Side-chain replacements in an antibody against a winged helix-turn-helix regulator

The target was a winged helix-turn-helix transcriptional regulator from Pseudonocardiaceae.

Target sequence: MSSEAAGLAAYERVAASIRAAVASGELGPGSRLPGNRDLAQQHGVSLPTLQKAVALLQEEGWLVPRASVGVYVSDDPPKDRPAVTLSDLRRAVVELRTAVSVIEERLDRLEGESNG

Starting antibody Fv, numbered sequentially along each chain: VH: EVQLLESGGGLVQPGGSLRLSCAASGFTVSDYHMSWVRQAPGKGLEWVSSINGSTGLTYYADSVKGRFTISRDNSKNTLYLQMNSLRAEDTAVYYCARANRGKSRYTLSLDVWGQGTTVTVSS VL: QAVLTQPASLSASPGASASLTCTLRSGISVENKFIYWYQQKPGSPPQYLLRYFSDSPKQQGSGVPSRFSGSKDASANAGILLISGLQSEDEADYYCMIVHNTDQVFGGGTKLTVL

Predicted complex (target, then binder):
Amino acid sequence: MSSEAAGLAAYERVAASIRAAVASGELGPGSRLPGNRDLAQQHGVSLPTLQKAVALLQEEGWLVPRASVGVYVSDDPPKDRPAVTLSDLRRAVVELRTAVSVIEERLDRLEGESNG
Amino acid sequence: EVQLLESGGGLVQPGGSLRLSCAASGFTVSDYHMSWVRQAPGKGLEWVSSINGSTGLTYYADSVKGRFTISRDNSKNTLYLQMNSLRAEDTAVYYCARANRGKSRYTLSLDVWGQGTTVTVSS
Amino acid sequence: QAVLTQPASLSASPGASASLTCTLRSGISVENKFIYWYQQKPGSPPQYLLRYFSDSPKQQGSGVPSRFSGSKDASANAGILLISGLQSEDEADYYCMIVHNTDQVFGGGTKLTVL
């Protein structure tokens, strides 16, 4: 079992699956999604887990609710990000190292004040 | 019982036209994503065209764009493929297939296939 | 370069396992694709087997034995169809398919021989 966060992992897996289907065009722009019960059954998850995945996708702009009609694929969904280059990864690592250093400096000050 | 029956294949000269039909029974064509897939003699499967039954949006492989037109007649529950400007490389068995994508599912698994109709383009 | 590449043929013994690969073209990540699999026996139309995106849930076609399963090899950028406990009736052509830019793209097919 994927363990301690199974509910969170499950809704994330469902969201990833639907996101991929939208991005590939399997589920094209303007398409209506099945109802949440049918979707939950198709994905093998509980209804609350499915609802959480759908809510996340709506927040991200992949899906759009239409009152009294259902949930639809956005006509202008988020684009796939460009391929990540080694330069992009290197930049991200540098940014993370910098953030960690700042946090470490702040912790050192707090610990010094506590001792001092 | 869900069934698909293709017809309209035959022998035609290069540059000619044919219209393929796919009569559906046991389900409503406008509820499903429908596809044409062809297979040249001794070769693999090649997707040709699709139509989303509910939206009417159509899709074509690059090899047939501008020459082939997918359509349907909902009153006859029948899918069509109009093939114009036929070429020797269009020679194939043409299958009609239904995606397992109705109101309750969104997959593009082609779970119902017809027996196919043969198109031969030869001088 | 073809969008999907499959080996033309593969042989395996009854009772053994066969691992059929479907390699995606550089620039298309297998991790972001549903990999659909079809079986075709001589003289018959294709039959849907399964599709695979991740380990759960299973997406088997009606009546498809559980000895058929899908997976992915991310390092090879490939989808995998595993057929365990091979039987003589598994001798067939196998096609993978993805949806890419709204197009349904088939691989060239692998002829599986069970000897």

All structures and binding changes described here were predicted by computation, and none was observed experimentally.

The starting antibody served as the first template. The first candidate carried light Pro57Asp in CDR-L2, where the proline rested against target His43. It was predicted to bind much worse and was set aside. No reliable complex emerged, so no contacts could explain the loss.

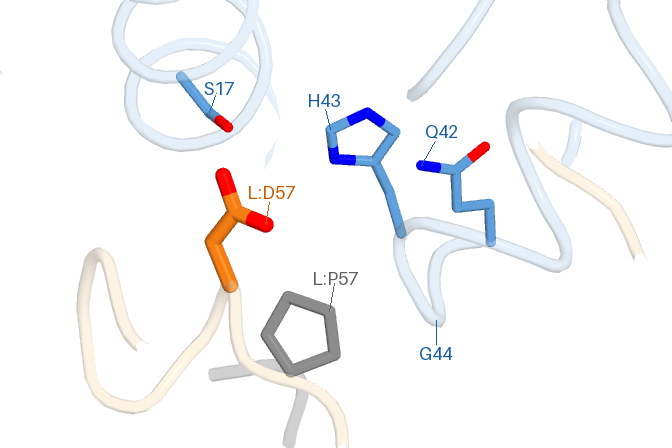
Light Pro57Asp with target Ser17, Gln42, His43 and Gly44, showing the old side chain in gray, the new in orange and the target in blue. In every panel, a dashed line is a polar contact in that particular model; the text counts only contacts that most of the models share.

Light Phe53Tyr added a hydroxyl to a CDR-L2 ring that lay on target Ala16, Ser17 and Ala20. The replacement was predicted to be strongly deleterious, and its contacts were uncertain. These small helical residues probably offered a close-fitting surface with little room for a polar addition.

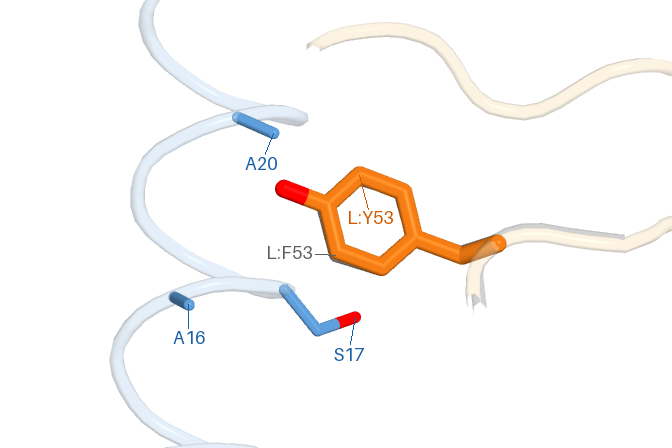
Light Phe53Tyr beside target Ala16, Ser17 and Ala20.

In CDR-L3, light His100Tyr changed a residue that only grazed target Ser24. This candidate scored below the template and could not be placed dependably. So slight an original contact did not account for the result.

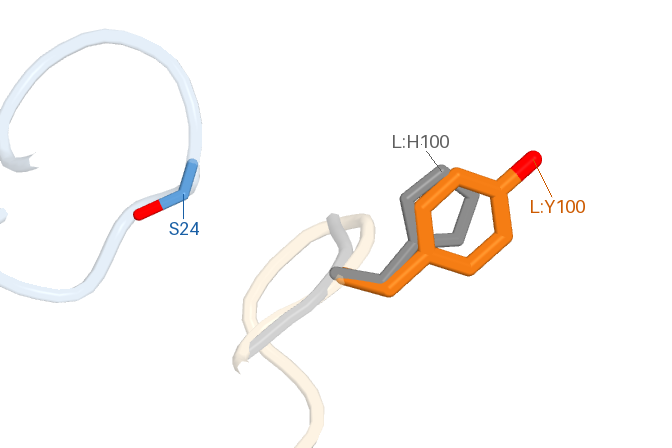
Light His100Tyr near target Ser24.

Light Phe34Tyr altered the CDR-L1 ring that sat against target Ser17, Ala21 and Glu26. It was expected to reduce affinity sharply. The binding geometry was unresolved, but burying a hydroxyl without a good hydrogen-bond partner may have been costly.

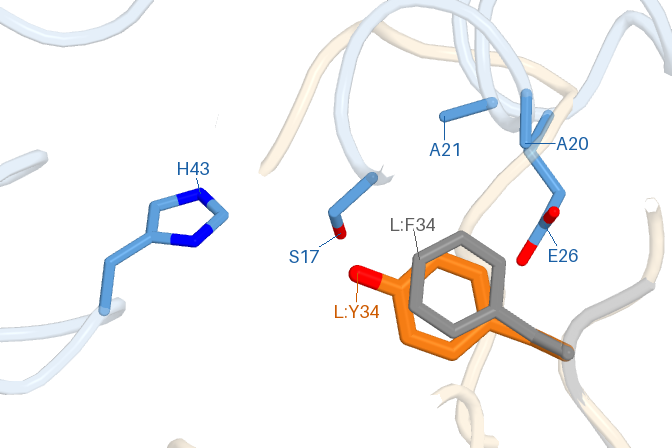
Light Phe34Tyr with target Ser17, Ala20, Ala21, Glu26 and His43.

Light Phe53Trp put a larger ring in place of the phenylalanine covering target Ala16, Ser17 and Ala20. The candidate scored far below the template, with no trustworthy placement. Together with the tyrosine result, this suggested that the site needed a ring of a particular size, and that aromatic character alone was insufficient.

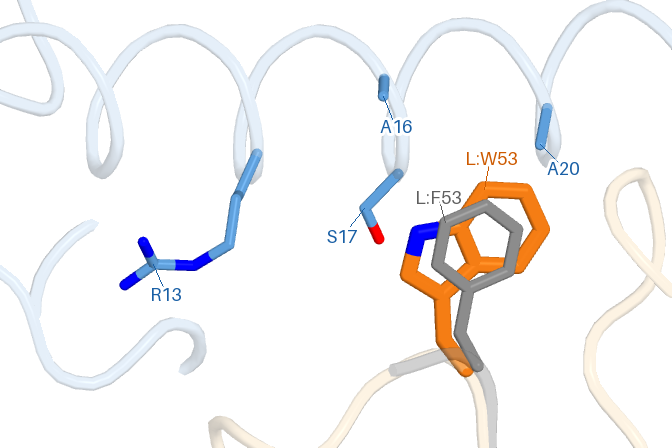
Light Phe53Trp with target Arg13, Ala16, Ser17 and Ala20.

Heavy Lys103Ser removed a positive charge from CDR-H3, at a residue that just reached target Pro34. It was predicted to be neutral, and the template was kept. The serine brushed target Arg32, while heavy Ser104 lost its packing against target Asp38, as did heavy Tyr106 against target Gln42. The lysine apparently contributed little.

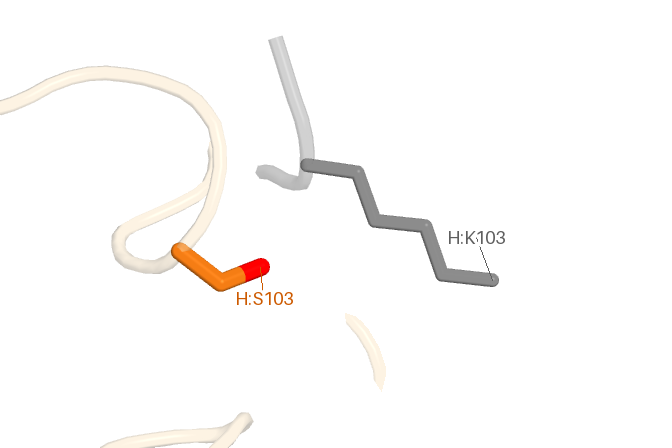
Heavy Lys103Ser, with no target residue near enough to draw.

Light Asn32Leu exchanged a polar CDR-L1 residue, in marginal contact with target Ala20, for a hydrophobic one. This was predicted to weaken binding, and no clear arrangement was obtained. Asparagine often supports loop conformations, but the target contacts themselves gave no explanation.

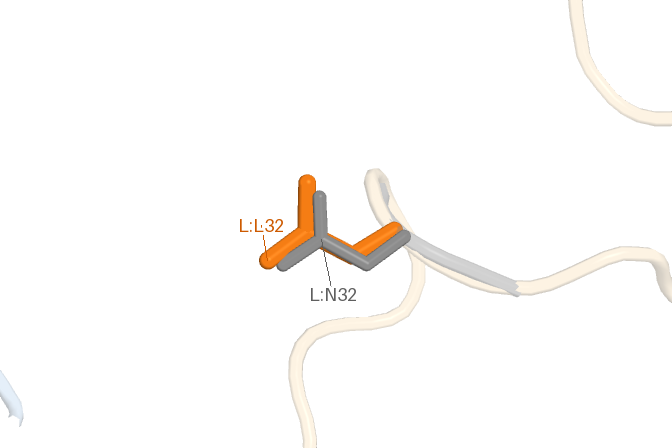
Light Asn32Leu, with no target residue within drawing range.

Light Phe34Leu substituted a branched aliphatic side chain for the ring against target Ser17, Ala21 and Glu26. The candidate was predicted to bind far worse. Its contacts could not be assigned, but since leucine is also hydrophobic, the broad, flat shape of phenylalanine probably mattered.

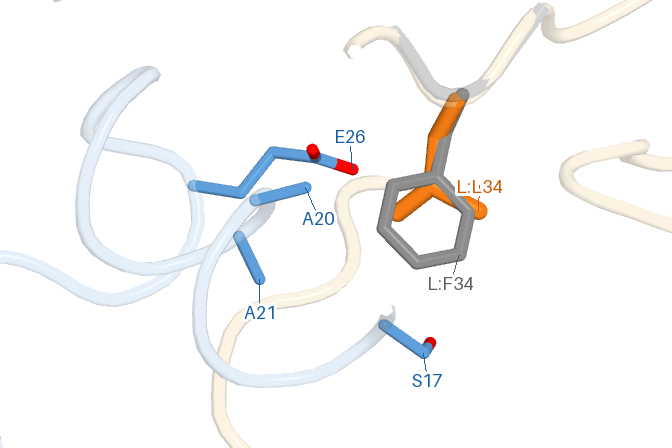
Light Phe34Leu with target Ser17, Ala20, Ala21 and Glu26.

Heavy Arg105Thr shortened a CDR-H3 residue that lightly touched target Pro34 and Gln42. It was predicted to be beneficial, and this candidate became the template. Threonine kept the same faint contacts, which left the gain unexplained. Possibly a compact, beta-branched residue suited the loop better than a long, flexible cation with no salt bridge to the target.

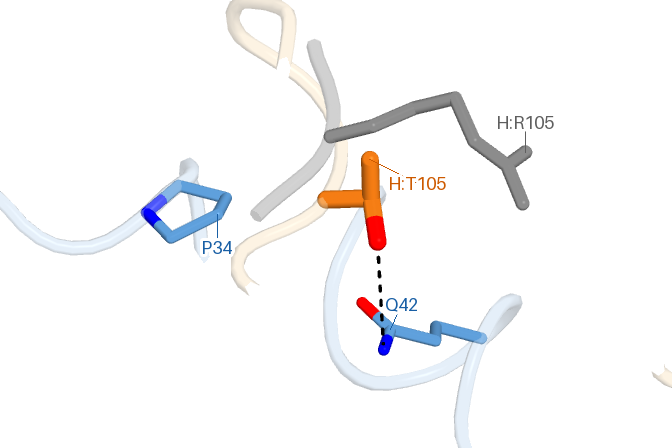
Heavy Arg105Thr with target Pro34 and Gln42.

Nearby, heavy Thr107Tyr enlarged a residue that skimmed target Gln42. It was expected to enhance affinity and joined heavy Thr105 in the template. The tyrosine made only glancing contact with target Gln42 and His43, but the surrounding interface shifted. Heavy Thr105 took over the packing against target Gln42 from heavy Tyr106, light Lys33 gained a hydrogen bond to target Ser24, and light Val99 settled against target Gly25. Light Phe34 and Tyr36 lost their packing against target Glu26. The benefit may therefore have come from a change in how the whole antibody sat.

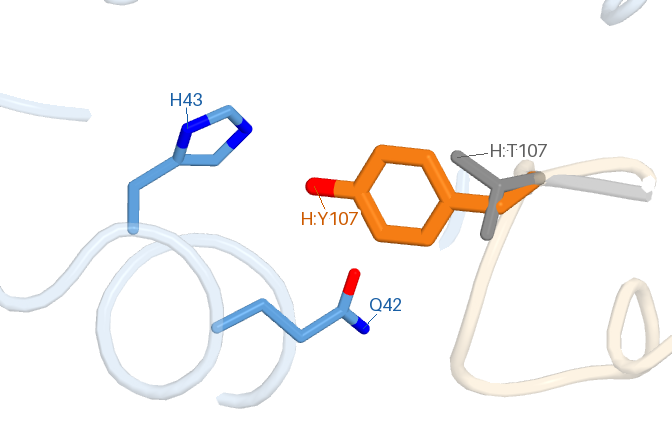
Heavy Thr107Tyr with target Gln42 and His43.

Light Tyr36Leu removed a CDR-L1 side chain that hydrogen-bonded to target Glu26. A large loss of affinity was predicted, and the complex was poorly defined. Leucine has no side-chain donor, so it probably left the target carboxylate short of a partner.

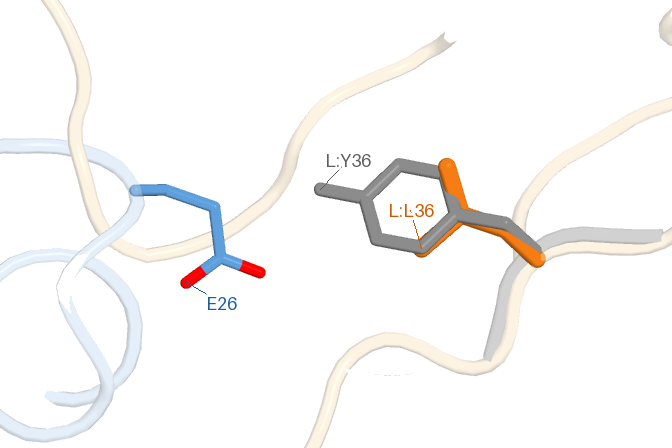
Light Tyr36Leu beside target Glu26.

Light Val99Gln changed a CDR-L3 residue that nestled against target Ser24, Gly25 and Glu26 and made a backbone hydrogen bond to that serine. It scored far below the template and gave no credible binding mode. A longer, polar side chain may have kept the two backbones from approaching closely.

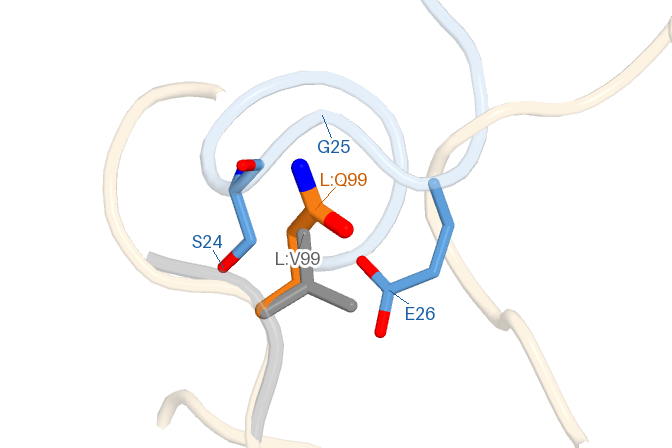
Light Val99Gln with target Ser24, Gly25 and Glu26.

Light Phe34Asn placed a small amide where the ring, in this template, touched target Ser17 and Ala21. It was predicted to weaken binding greatly. The asparagine gave up those contacts to lie against target Glu26 and hydrogen-bond to it. Elsewhere, heavy Tyr107 gained a hydrogen bond to target His43 and light Tyr36 regained packing against target Glu26, while light Lys33 lost its bond to target Ser24 and light Val99 its packing against target Gly25. The new hydrogen bonds apparently could not make up for uncovering the helix.

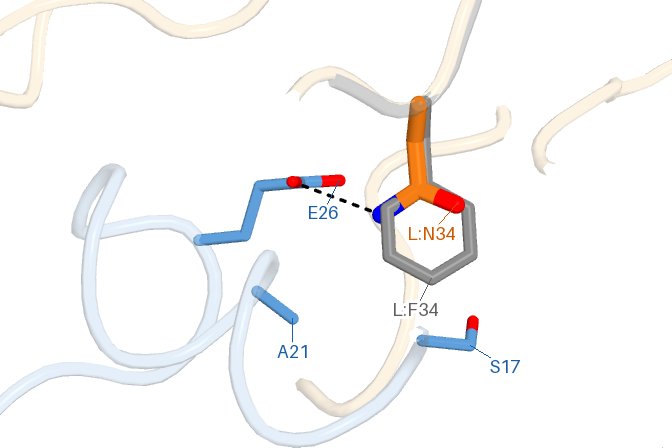
Light Phe34Asn with target Ser17, Ala21 and Glu26.

Heavy Leu108Gly deleted a CDR-H3 side chain that leaned on target Glu26. This was predicted to be highly deleterious, and the antibody's position was uncertain. Glycine probably left a gap beside the glutamate and may also have loosened the loop.

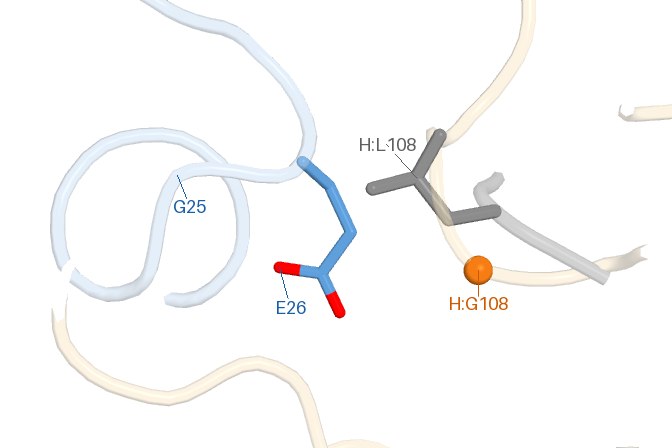
Heavy Leu108Gly with target Gly25 and Glu26.

Light Pro57Asp was next made in the template carrying both heavy-chain replacements, where the proline still lay against target His43. It was predicted to strengthen binding and was carried forward. The aspartate hydrogen-bonded to target Ser17, and light Phe34 gained packing against target Ala20. Heavy Tyr106 lost a hydrogen bond to target Ser17, and heavy Thr105 its packing against target Gln42. A carboxylate is a good acceptor for a serine hydroxyl, yet the same replacement had scored far below the starting antibody. The altered CDR-H3 may have seated the antibody so that this bond could form.

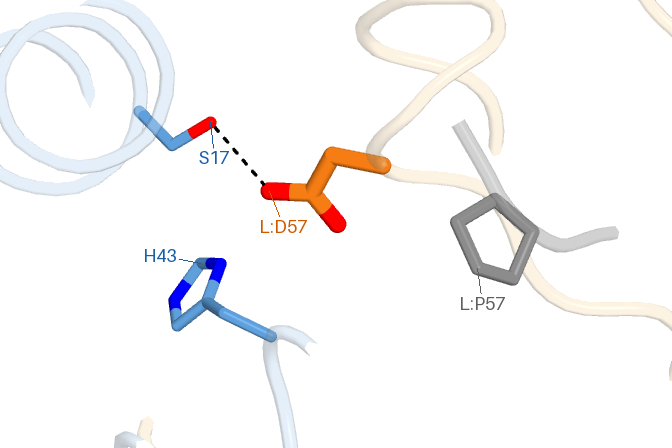
Light Pro57Asp with target Ser17 and His43.

Light Lys33Gln changed the CDR-L1 lysine that hydrogen-bonded to target Ser24. It was expected to reduce affinity substantially, so the lysine stayed. No dependable contacts were available. Glutamine can also donate a hydrogen bond, which suggested that the lysine's reach or charge mattered.

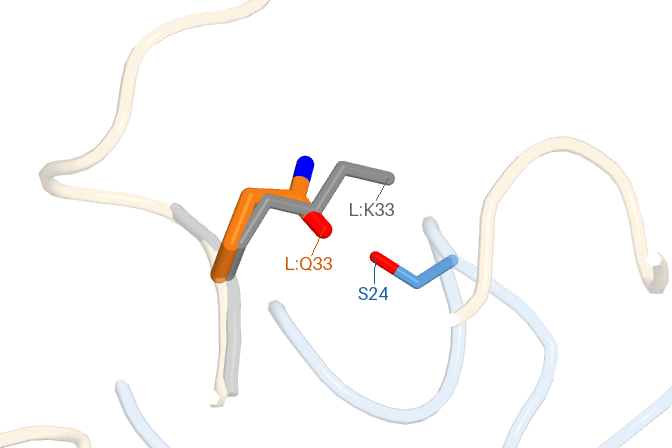
Light Lys33Gln beside target Ser24.

The best design combined heavy Arg105Thr, heavy Thr107Tyr and light Pro57Asp. It was predicted to bind far better than the starting antibody, and its interface was modelled with confidence.

Final sequence: VH: EVQLLESGGGLVQPGGSLRLSCAASGFTVSDYHMSWVRQAPGKGLEWVSSINGSTGLTYYADSVKGRFTISRDNSKNTLYLQMNSLRAEDTAVYYCARANRGKSTYYLSLDVWGQGTTVTVSS VL: QAVLTQPASLSASPGASASLTCTLRSGISVENKFIYWYQQKPGSPPQYLLRYFSDSDKQQGSGVPSRFSGSKDASANAGILLISGLQSEDEADYYCMIVHNTDQVFGGGTKLTVL

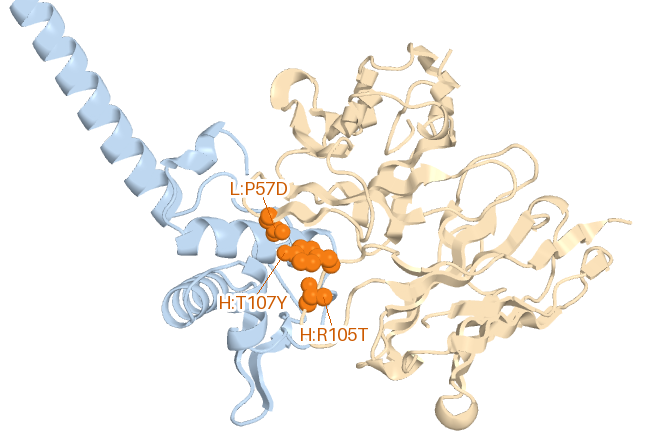
The final complex, with the target in pale blue, the antibody in pale orange, and heavy Thr105, heavy Tyr107 and light Asp57 as orange spheres.

Overall, the predictions favored flat, nonpolar rings over the target helix from Ala16 to Ala21, supplied by light Phe34 and Phe53. Around target Ser24 to Glu26, they favored compact light Val99, hydrophobic heavy Leu108, and hydrogen-bond donors at light Lys33 and Tyr36. They also preferred small heavy Thr105 with aromatic heavy Tyr107, which rested against target Gln42 in the final model. An acceptor for target Ser17 at light Asp57 was favored with that pair in place, though not in the starting antibody.

Other contacts in the final model were never probed by replacement. Heavy Tyr106 lay among target Ile18, Ala21, Leu27 and Leu39 and hydrogen-bonded to target His43. Heavy Arg101 bonded to target Ser31 and the backbone of target Glu26, while light Asn101 and Thr102 formed backbone hydrogen bonds with target Ser24.

The predictions argued against resizing or adding polarity to either phenylalanine, putting a long polar residue at light position 99, or stripping target Ser24 and Glu26 of their partners. Even light Asn32 and His100, which scarcely met the target, scored above the replacements tried there.